The target is 2-amino-4-hydroxy-6-hydroxymethyldihydropteridine diphosphokinase from Gammaproteobacteria, with this sequence: MTRAYIGIGSNIDKRFHIIKVLEELAQEFEQLQVSPVYQTAAEGFNGEDFYNLVVGLETALSPFEMYSRLREIEASHLRIRMSQNQFISRTLDLDQLMYADRIIAGQHVVLPSPDIVEYAFVLKPLFDIVPDLIHPGLNKSIAQLWQEFDKTELQLQRVELQAT

The starting binder is a nanobody, numbered sequentially along its chain: QVQLVESGGGLVQAGGSLRLSCAASGFTGAILRMAWYRQAPGKEREWVAAIYVSTGVKRYADSVKGRFTISRDNAKNTVYLQMNSLKPEDTAVYYCNVLFLDTGGWLTDYWGQGTQVTVSA

This is the structural model for those sequences.
């Protein structure tokens, strides 16, 4: 079993797709840790902002098998409109962020993901769950990366998944 | 201590009805989804129905659509399964399942002990 971190994004039926994918991940993988969810002020297609979060999990899949599996899960969340052969490809985005301390520069798999240091909606949730984790390429903790991140135009608002 | 307690199982003739209940207690975070699964002798556990708490969305396996209804008491953490037009192939142990996110961010599926449903021809 190997520890991996997955970025999750959704901008259509966001709570449903996020809860559904958390259910699917919990059925397939172990030791799931879910970050807080953040809303970004973005110009979404339908005027809705994105929700973003990060999940840590234990996997027996290799990084390439993980890539394939995440694409399958995304596809199952798409809605295909039969009248125009259109589908909403943005209902769910799943991205591999880190896979243990592996460094991979492949065509389909790039680990650690460059998004970790480029986007607050990736880095902040990752910091929330694993501040002491070392980014193997930069040899800095996630907490150090967050401290160094340019926050002058930060547009993240924490949102709650509904409690019962 | 997290606890799931199923009740309402029993013996019923084909065409009959039963109502299952599952009382959830000891959950100190967010219940994201409540569900029913079933397992017939010699078969793998299969999903039956789910209710997604924050959205109210209900989902059903094709084999039970139109016959079974999942519902939840909003004031309690109790989920129900109304089973109508029961068939012998519905005979199984029925399990309550809860997808729970604790305050530390840990996501876990919890399972009840199960309740037997037997549908005689």
């Amino acid at each position: 079993m190997t520890r991996a971190y997955i970025g999750i994004g959704s901008n259509i039926d966001k709570r449903f797709h996020i809860i559904k994918v958390l259910e699917e991940l919990a059925q397939e993988f172990e030791q799931l840790q879910v970050s807080p969810v953040y809303q970004t002020a973005a110009e979404g297609f339908n005027g809705e902002d994105f929700y973003n979060l990060v999940v840590g999990l234990e996997t027996a899949l290799s990084p390439f098998e993980m890539y394939s599996r995440l694409r399958e899960i995304e596809a199952s969340h798409l809605r295909i409109r039969m009248s125009q052969n259109q589908f909403i490809s943005r209902t769910l985005d799943l991205d591999q962020l880190m896979y243990a301390d592996r460094i991979i520069a492949g065509q389909h798999v790039v680990l650690p993901s460059p998004d970790i240091v480029e986007y607050a909606f990736v880095l902040k949730p990752l910091f929330d769950i694993v501040p002491d984790l070392i980014h193997p390429g930069l040899n800095k903790s996630i907490a150090q990366l967050w401290q160094e991140f340019d926050k002058t135009e930060l547009q993240l608002q924490r949102v709650e998944l509904q409690a019962t | 201590q997290v606890q799931l307690v199923e009740s309402g199982g029993g013996l019923v003739q084909a065409g009959g009805s039963l109502r299952l209940s599952c009382a959830a207690s000891g959950f100190t975070g967010a219940i994201l989804r409540m569900a029913w699964y079933r397992q017939a002798p010699g078969k793998e556990r299969e999903w039956v129905a789910a209710i997604y708490v924050s959205t109210g969305v209900k989902r059903y396996a094709d084999s039970v659509k139109g016959r079974f209804t999942i519902s939840r008491d909003n004031a309690k953490n109790t989920v129900y399964l109304q089973m109508n037009s029961l068939k012998p192939e519905d005979t199984a142990v029925y399990y309550c399942n809860v997808l729970f996110l604790d305050t530390g961010g840990w996501l876990t599926d919890y399972w009840g002990q199960g309740t037997q449903v037997t549908v005689s021809a």

Every structure and outcome here is a computed prediction, and none has been tested at the bench.

We begin with T55V, in the binder's CDR2, and it is predicted to improve binding. The threonine lies against F16, on a target helix. Valine keeps that contact and also reaches the neighboring R15. The two side chains are nearly the same shape, but valine has a methyl where threonine has a hydroxyl, which probably suits the face of an aromatic ring better. This design becomes the parent, our best so far and the base for the next mutation.

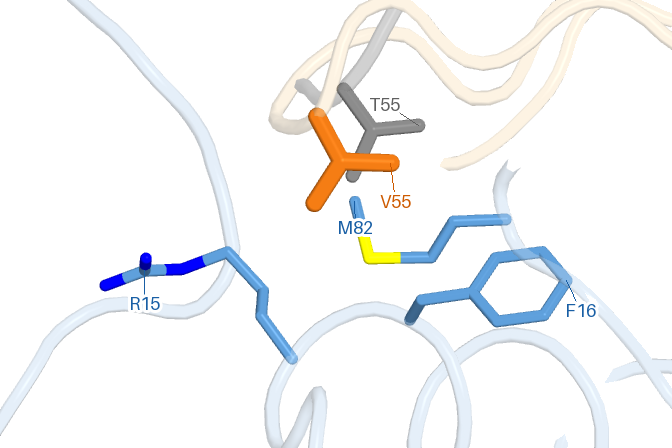
T55V beside target R15, F16 and M82, with the old side chain in gray, the new one in orange and target residues in blue. These views use one predicted model apiece and draw its polar contacts as dashes; some don't hold up in repeat predictions, and the text doesn't count them.

The second step combines S54K in CDR2 with L107M in CDR3, for a large predicted loss. In the parent, S54 hydrogen bonds to the backbone of target L161 and touches Q162 and A163. The binder's L107 nestles among target L22, L32 and V34, and makes a backbone hydrogen bond with that L32. The variant cannot be placed reliably on the target, so we have no new contacts to read. Lysine may be too long for the serine's spot, or flexible methionine may fit less well than leucine, but we cannot separate the two. We keep neither.

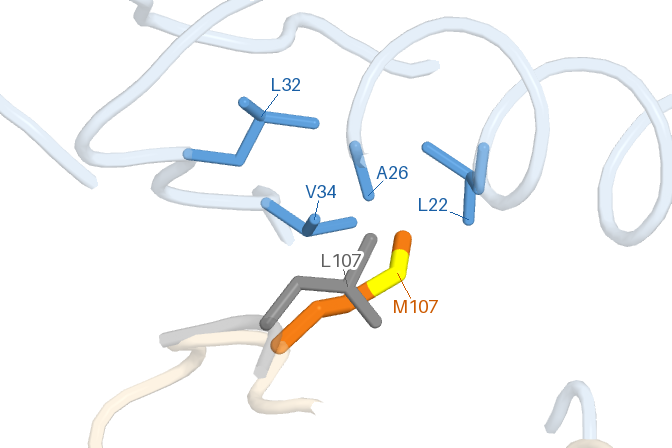
L107M, with the variant laid onto the parent's pose, near target L22, A26, L32 and V34.

Next comes R33Y in CDR1, which leaves predicted binding about where it was. Arginine forms a salt bridge with target E23. Tyrosine still touches E23 but cannot pair with its charge, and the binder's Y52 loses its hydrogen bond and contact with E23 too. Meanwhile, binder L99 meets target L22, and binder D109 gains a hydrogen bond to target Q27. These changes may roughly cancel. The parent keeps its arginine.

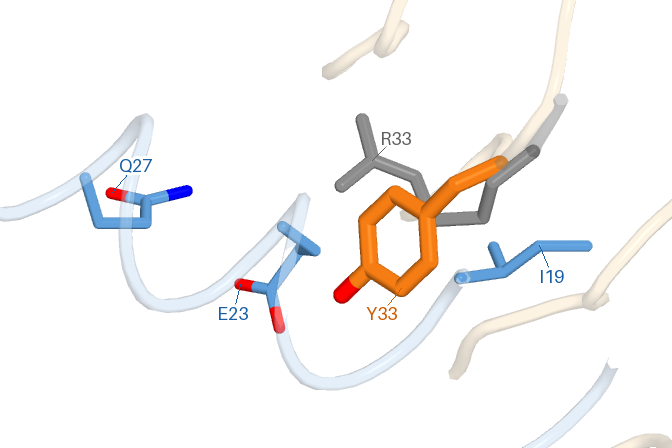
R33Y with target I19, E23 and Q27.

L107I, in CDR3, is expected to hurt. Isoleucine preserves the backbone hydrogen bond to target L32 and still touches both L32 and V34, but it no longer reaches L22. It is as hydrophobic as leucine and has the same atoms, so shape is the likely issue. Leucine branches farther from the backbone, which seems to let it span the gap between the target's strand and helix. Leucine stays.

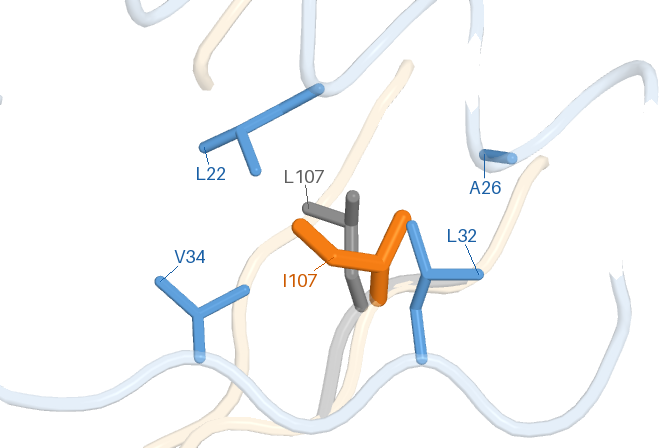
L107I among target L22, A26, L32 and V34.

Now we pair A30S in CDR1 with D109H in CDR3, and the result is a predicted gain. Alanine 30 rests against target Q162, while the serine only grazes it. Aspartate 109 has no lasting contact with the target, whereas histidine lies along the helix at E23, A26 and Q27 and hydrogen bonds to the backbone of E23. Elsewhere, binder L107 picks up target A26, and binder Y52 no longer leans on E23.

Histidine both fills space and removes a negative charge near a glutamate, so it is a tempting explanation. Still, neither mutation is tested alone, and the credit belongs to the pair. Both go into the new parent.

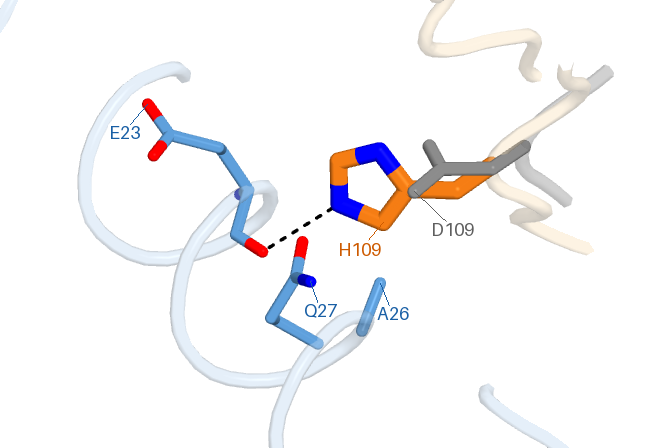
D109H alongside target E23, A26 and Q27.

At that same CDR3 position, H109L is predicted to improve binding further. Leucine gives up the histidine's hydrogen bond and its contact with target E23, but stays against A26 and Q27. Binder Y52 settles back onto E23, and binder L107 lets go of A26. So a design can shed a hydrogen bond and come out ahead. Plausibly, the methyl of A26 and the carbon stem of Q27 are better covered by a nonpolar side chain, which costs less to take out of water. We carry L109 forward.

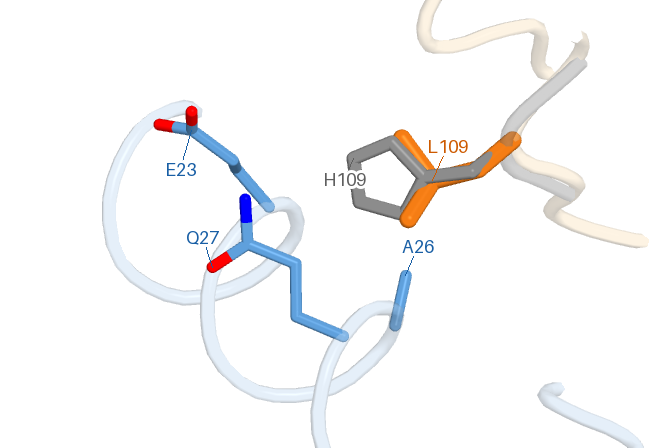
H109L next to target E23, A26 and Q27.

With V55T we restore the original CDR2 residue, and this is predicted to impair binding. Here threonine touches target R15 and F16 just as valine does, so the contacts alone do not explain the difference. Reaching R15 therefore looks like an incomplete account of our first step. What fits both comparisons is that this surface prefers a methyl to a hydroxyl. The parent retains valine.

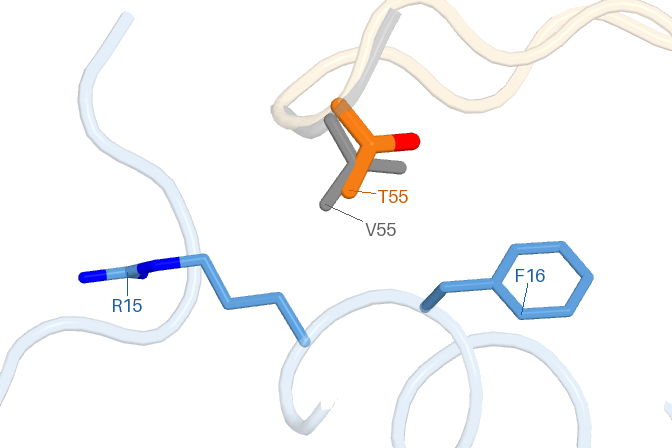
V55T beside target R15 and F16.

L107T, back in CDR3, brings a large predicted loss. Threonine holds on to the backbone hydrogen bond and the contact with target L32, but loses both L22 and V34. Isoleucine, which lost only L22, suffered less against its own parent. A short, polar side chain presumably leaves much of this hydrophobic patch uncovered, and the backbone bond does not make up for it. We discard the mutation.

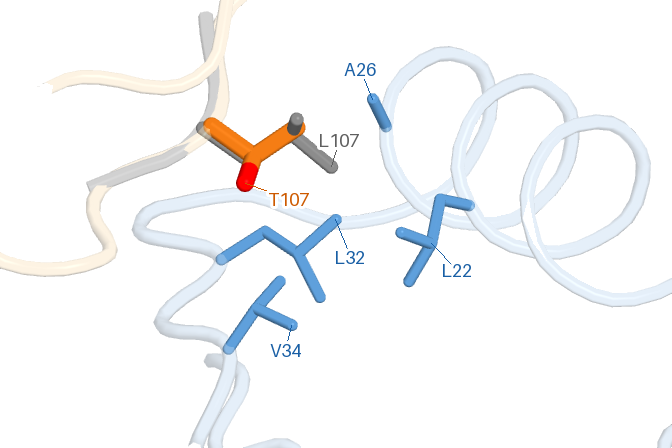
L107T with target L22, A26, L32 and V34.

For G104N, also in CDR3, the prediction is essentially unchanged. Glycine only brushes target Q33, and asparagine does no more. The loop appears to have room for a side chain here, but the added amide finds no partner on the target. The parent stays as it is.

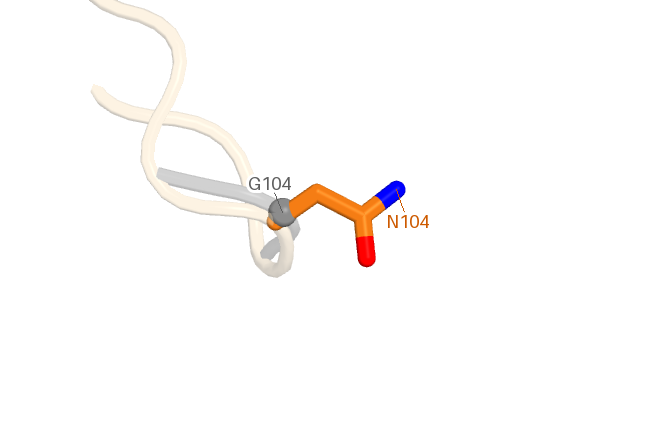
G104N, with no target residue close enough to be drawn.

Two residues along, W106Q is expected to hurt binding. Tryptophan spreads over target Q31, L32 and Q33, where a loop runs into a strand. Glutamine loses Q31 and only skims the other two. The backbone of binder G104 gains a hydrogen bond to Q33, and binder L107 reaches target A26, but these apparently do not replace the broad, flat ring. We keep the tryptophan.

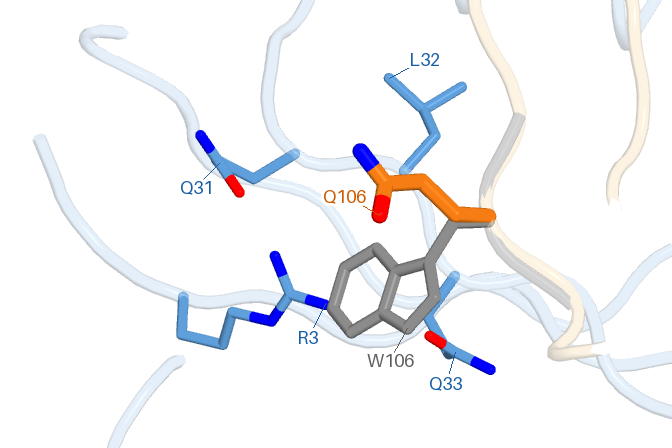
W106Q near target R3, Q31, L32 and Q33.

Moving to CDR2, V57I makes no real difference to predicted binding. Valine sits against target F16 and M82, and isoleucine meets the same residues. Either branched hydrophobic side chain seems to suit these nonpolar neighbors, and the extra carbon finds nothing new. Valine remains in the parent.

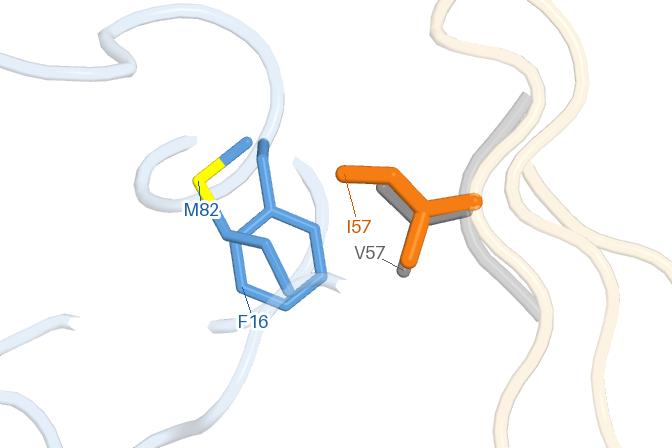
V57I with target F16 and M82.

T103S, in CDR3, comes out about level with the parent in the prediction. Neither threonine nor serine makes a persistent contact with the target, so removing a methyl here probably has little bearing on the interface. The mutation is not carried forward.

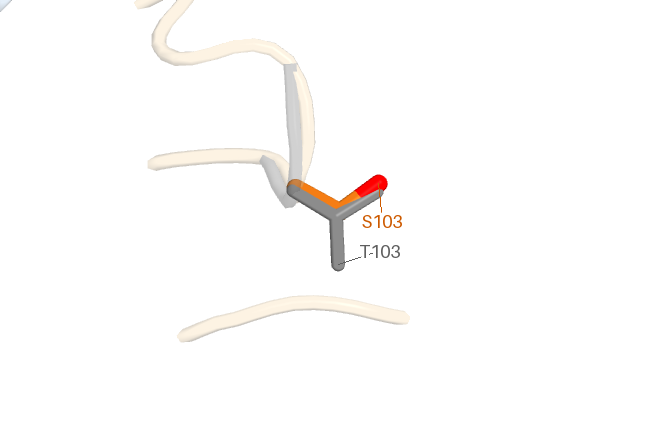
T103S, with no target residue near enough to appear.

We return to the CDR3 tryptophan with W106N, which is predicted to impair binding. Like glutamine, asparagine loses target Q31 and keeps only a glancing touch on L32 and Q33. Binder Y52 also stops leaning on target E23. Both amides fall short, suggesting that this stretch rewards a large covering surface even though it displays polar glutamines. W106 stays.

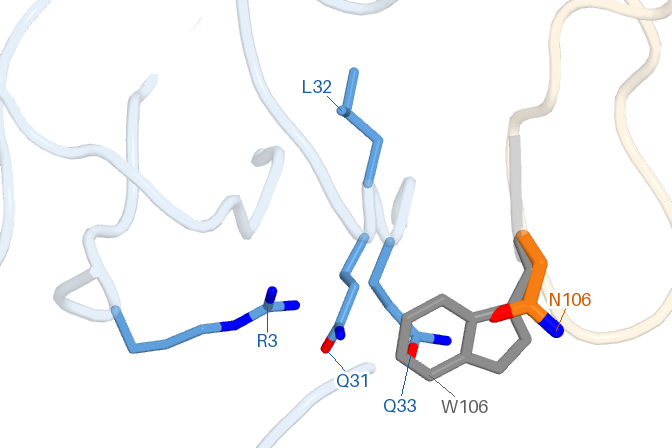
W106N near target R3, Q31, L32 and Q33.

L107Y, next door, is expected to hurt badly. In place of leucine's fit among target L22, L32 and V34, we get no dependable placement of the binder at all. With no contacts to inspect, we can only infer that a long, rigid ring tipped with a hydroxyl is too much for the site. Extra bulk seems no more welcome here than a shorter reach, and the parent keeps leucine.

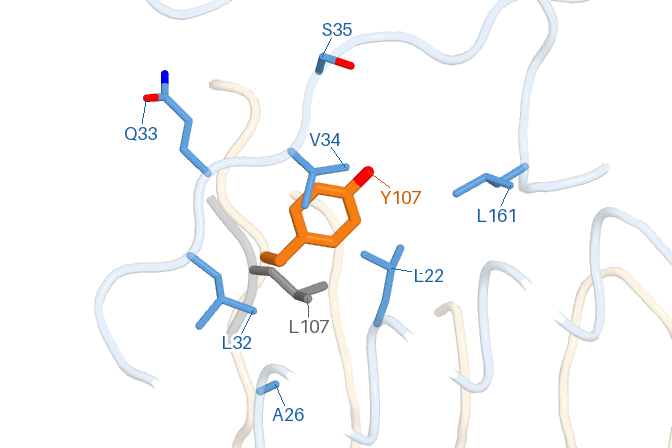
L107Y, with the variant laid onto the parent's pose, amid target L22, A26, L32, Q33, V34, S35 and L161.

Then L101I, in CDR3, gives neither a predicted gain nor a predicted loss to speak of. Both side chains touch target V34. This is the same swap that was costly at position 107, but here there is only one neighbor to reach, and either shape apparently manages it. We leave L101 in place.

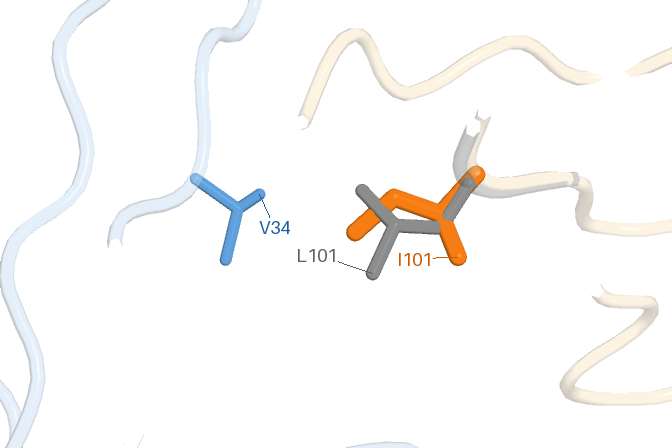
L101I beside target V34.

The best design overall is the parent established by H109L. It differs from the start by A30S, T55V and D109L, is predicted to bind far better, and has a confidently modelled interface.

Its sequence is: QVQLVESGGGLVQAGGSLRLSCAASGFTGSILRMAWYRQAPGKEREWVAAIYVSVGVKRYADSVKGRFTISRDNAKNTVYLQMNSLKPEDTAVYYCNVLFLDTGGWLTLYWGQGTQVTVSA

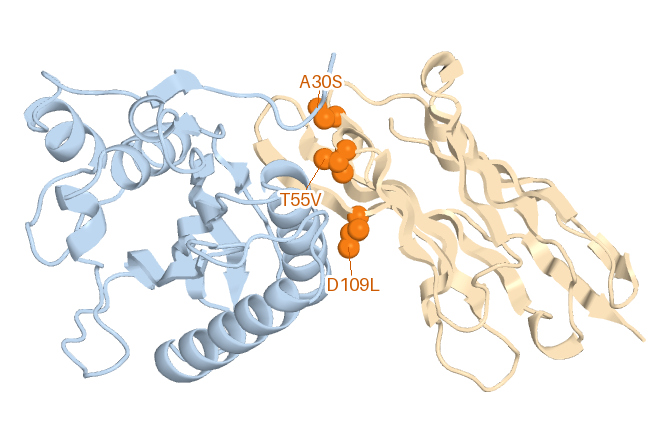
The final complex, with the target in pale blue, the binder in pale orange and the side chains that differ from the start as orange spheres.

So what does this target want from a binder? The predictions favor a CDR3 that lies along the target's strand, with backbone hydrogen bonds from binder G105 to target V34 and from binder L107 to target L32. At 107 they favor leucine, bridging target L22, L32 and V34, and argue against isoleucine and especially threonine or tyrosine. At 106 they favor tryptophan's broad ring over an amide, and at 109, leucine against target A26 and Q27.

Around target F16, the predictions favor nonpolar side chains: valine over threonine at binder position 55, and valine or isoleucine at 57. Binder Y52 covers the helix from F16 to E23, while Y37 hydrogen bonds to target Q27 and S54 to the backbone of target L161, though none of these is varied alone. The salt bridge from binder R33 to target E23 appears replaceable, and binder positions 101, 103 and 104 tolerate the swaps tried. Above all, the predictions favor covering the target's nonpolar surfaces with side chains of the right shape, and avoiding polar groups or excess bulk where that fit is close.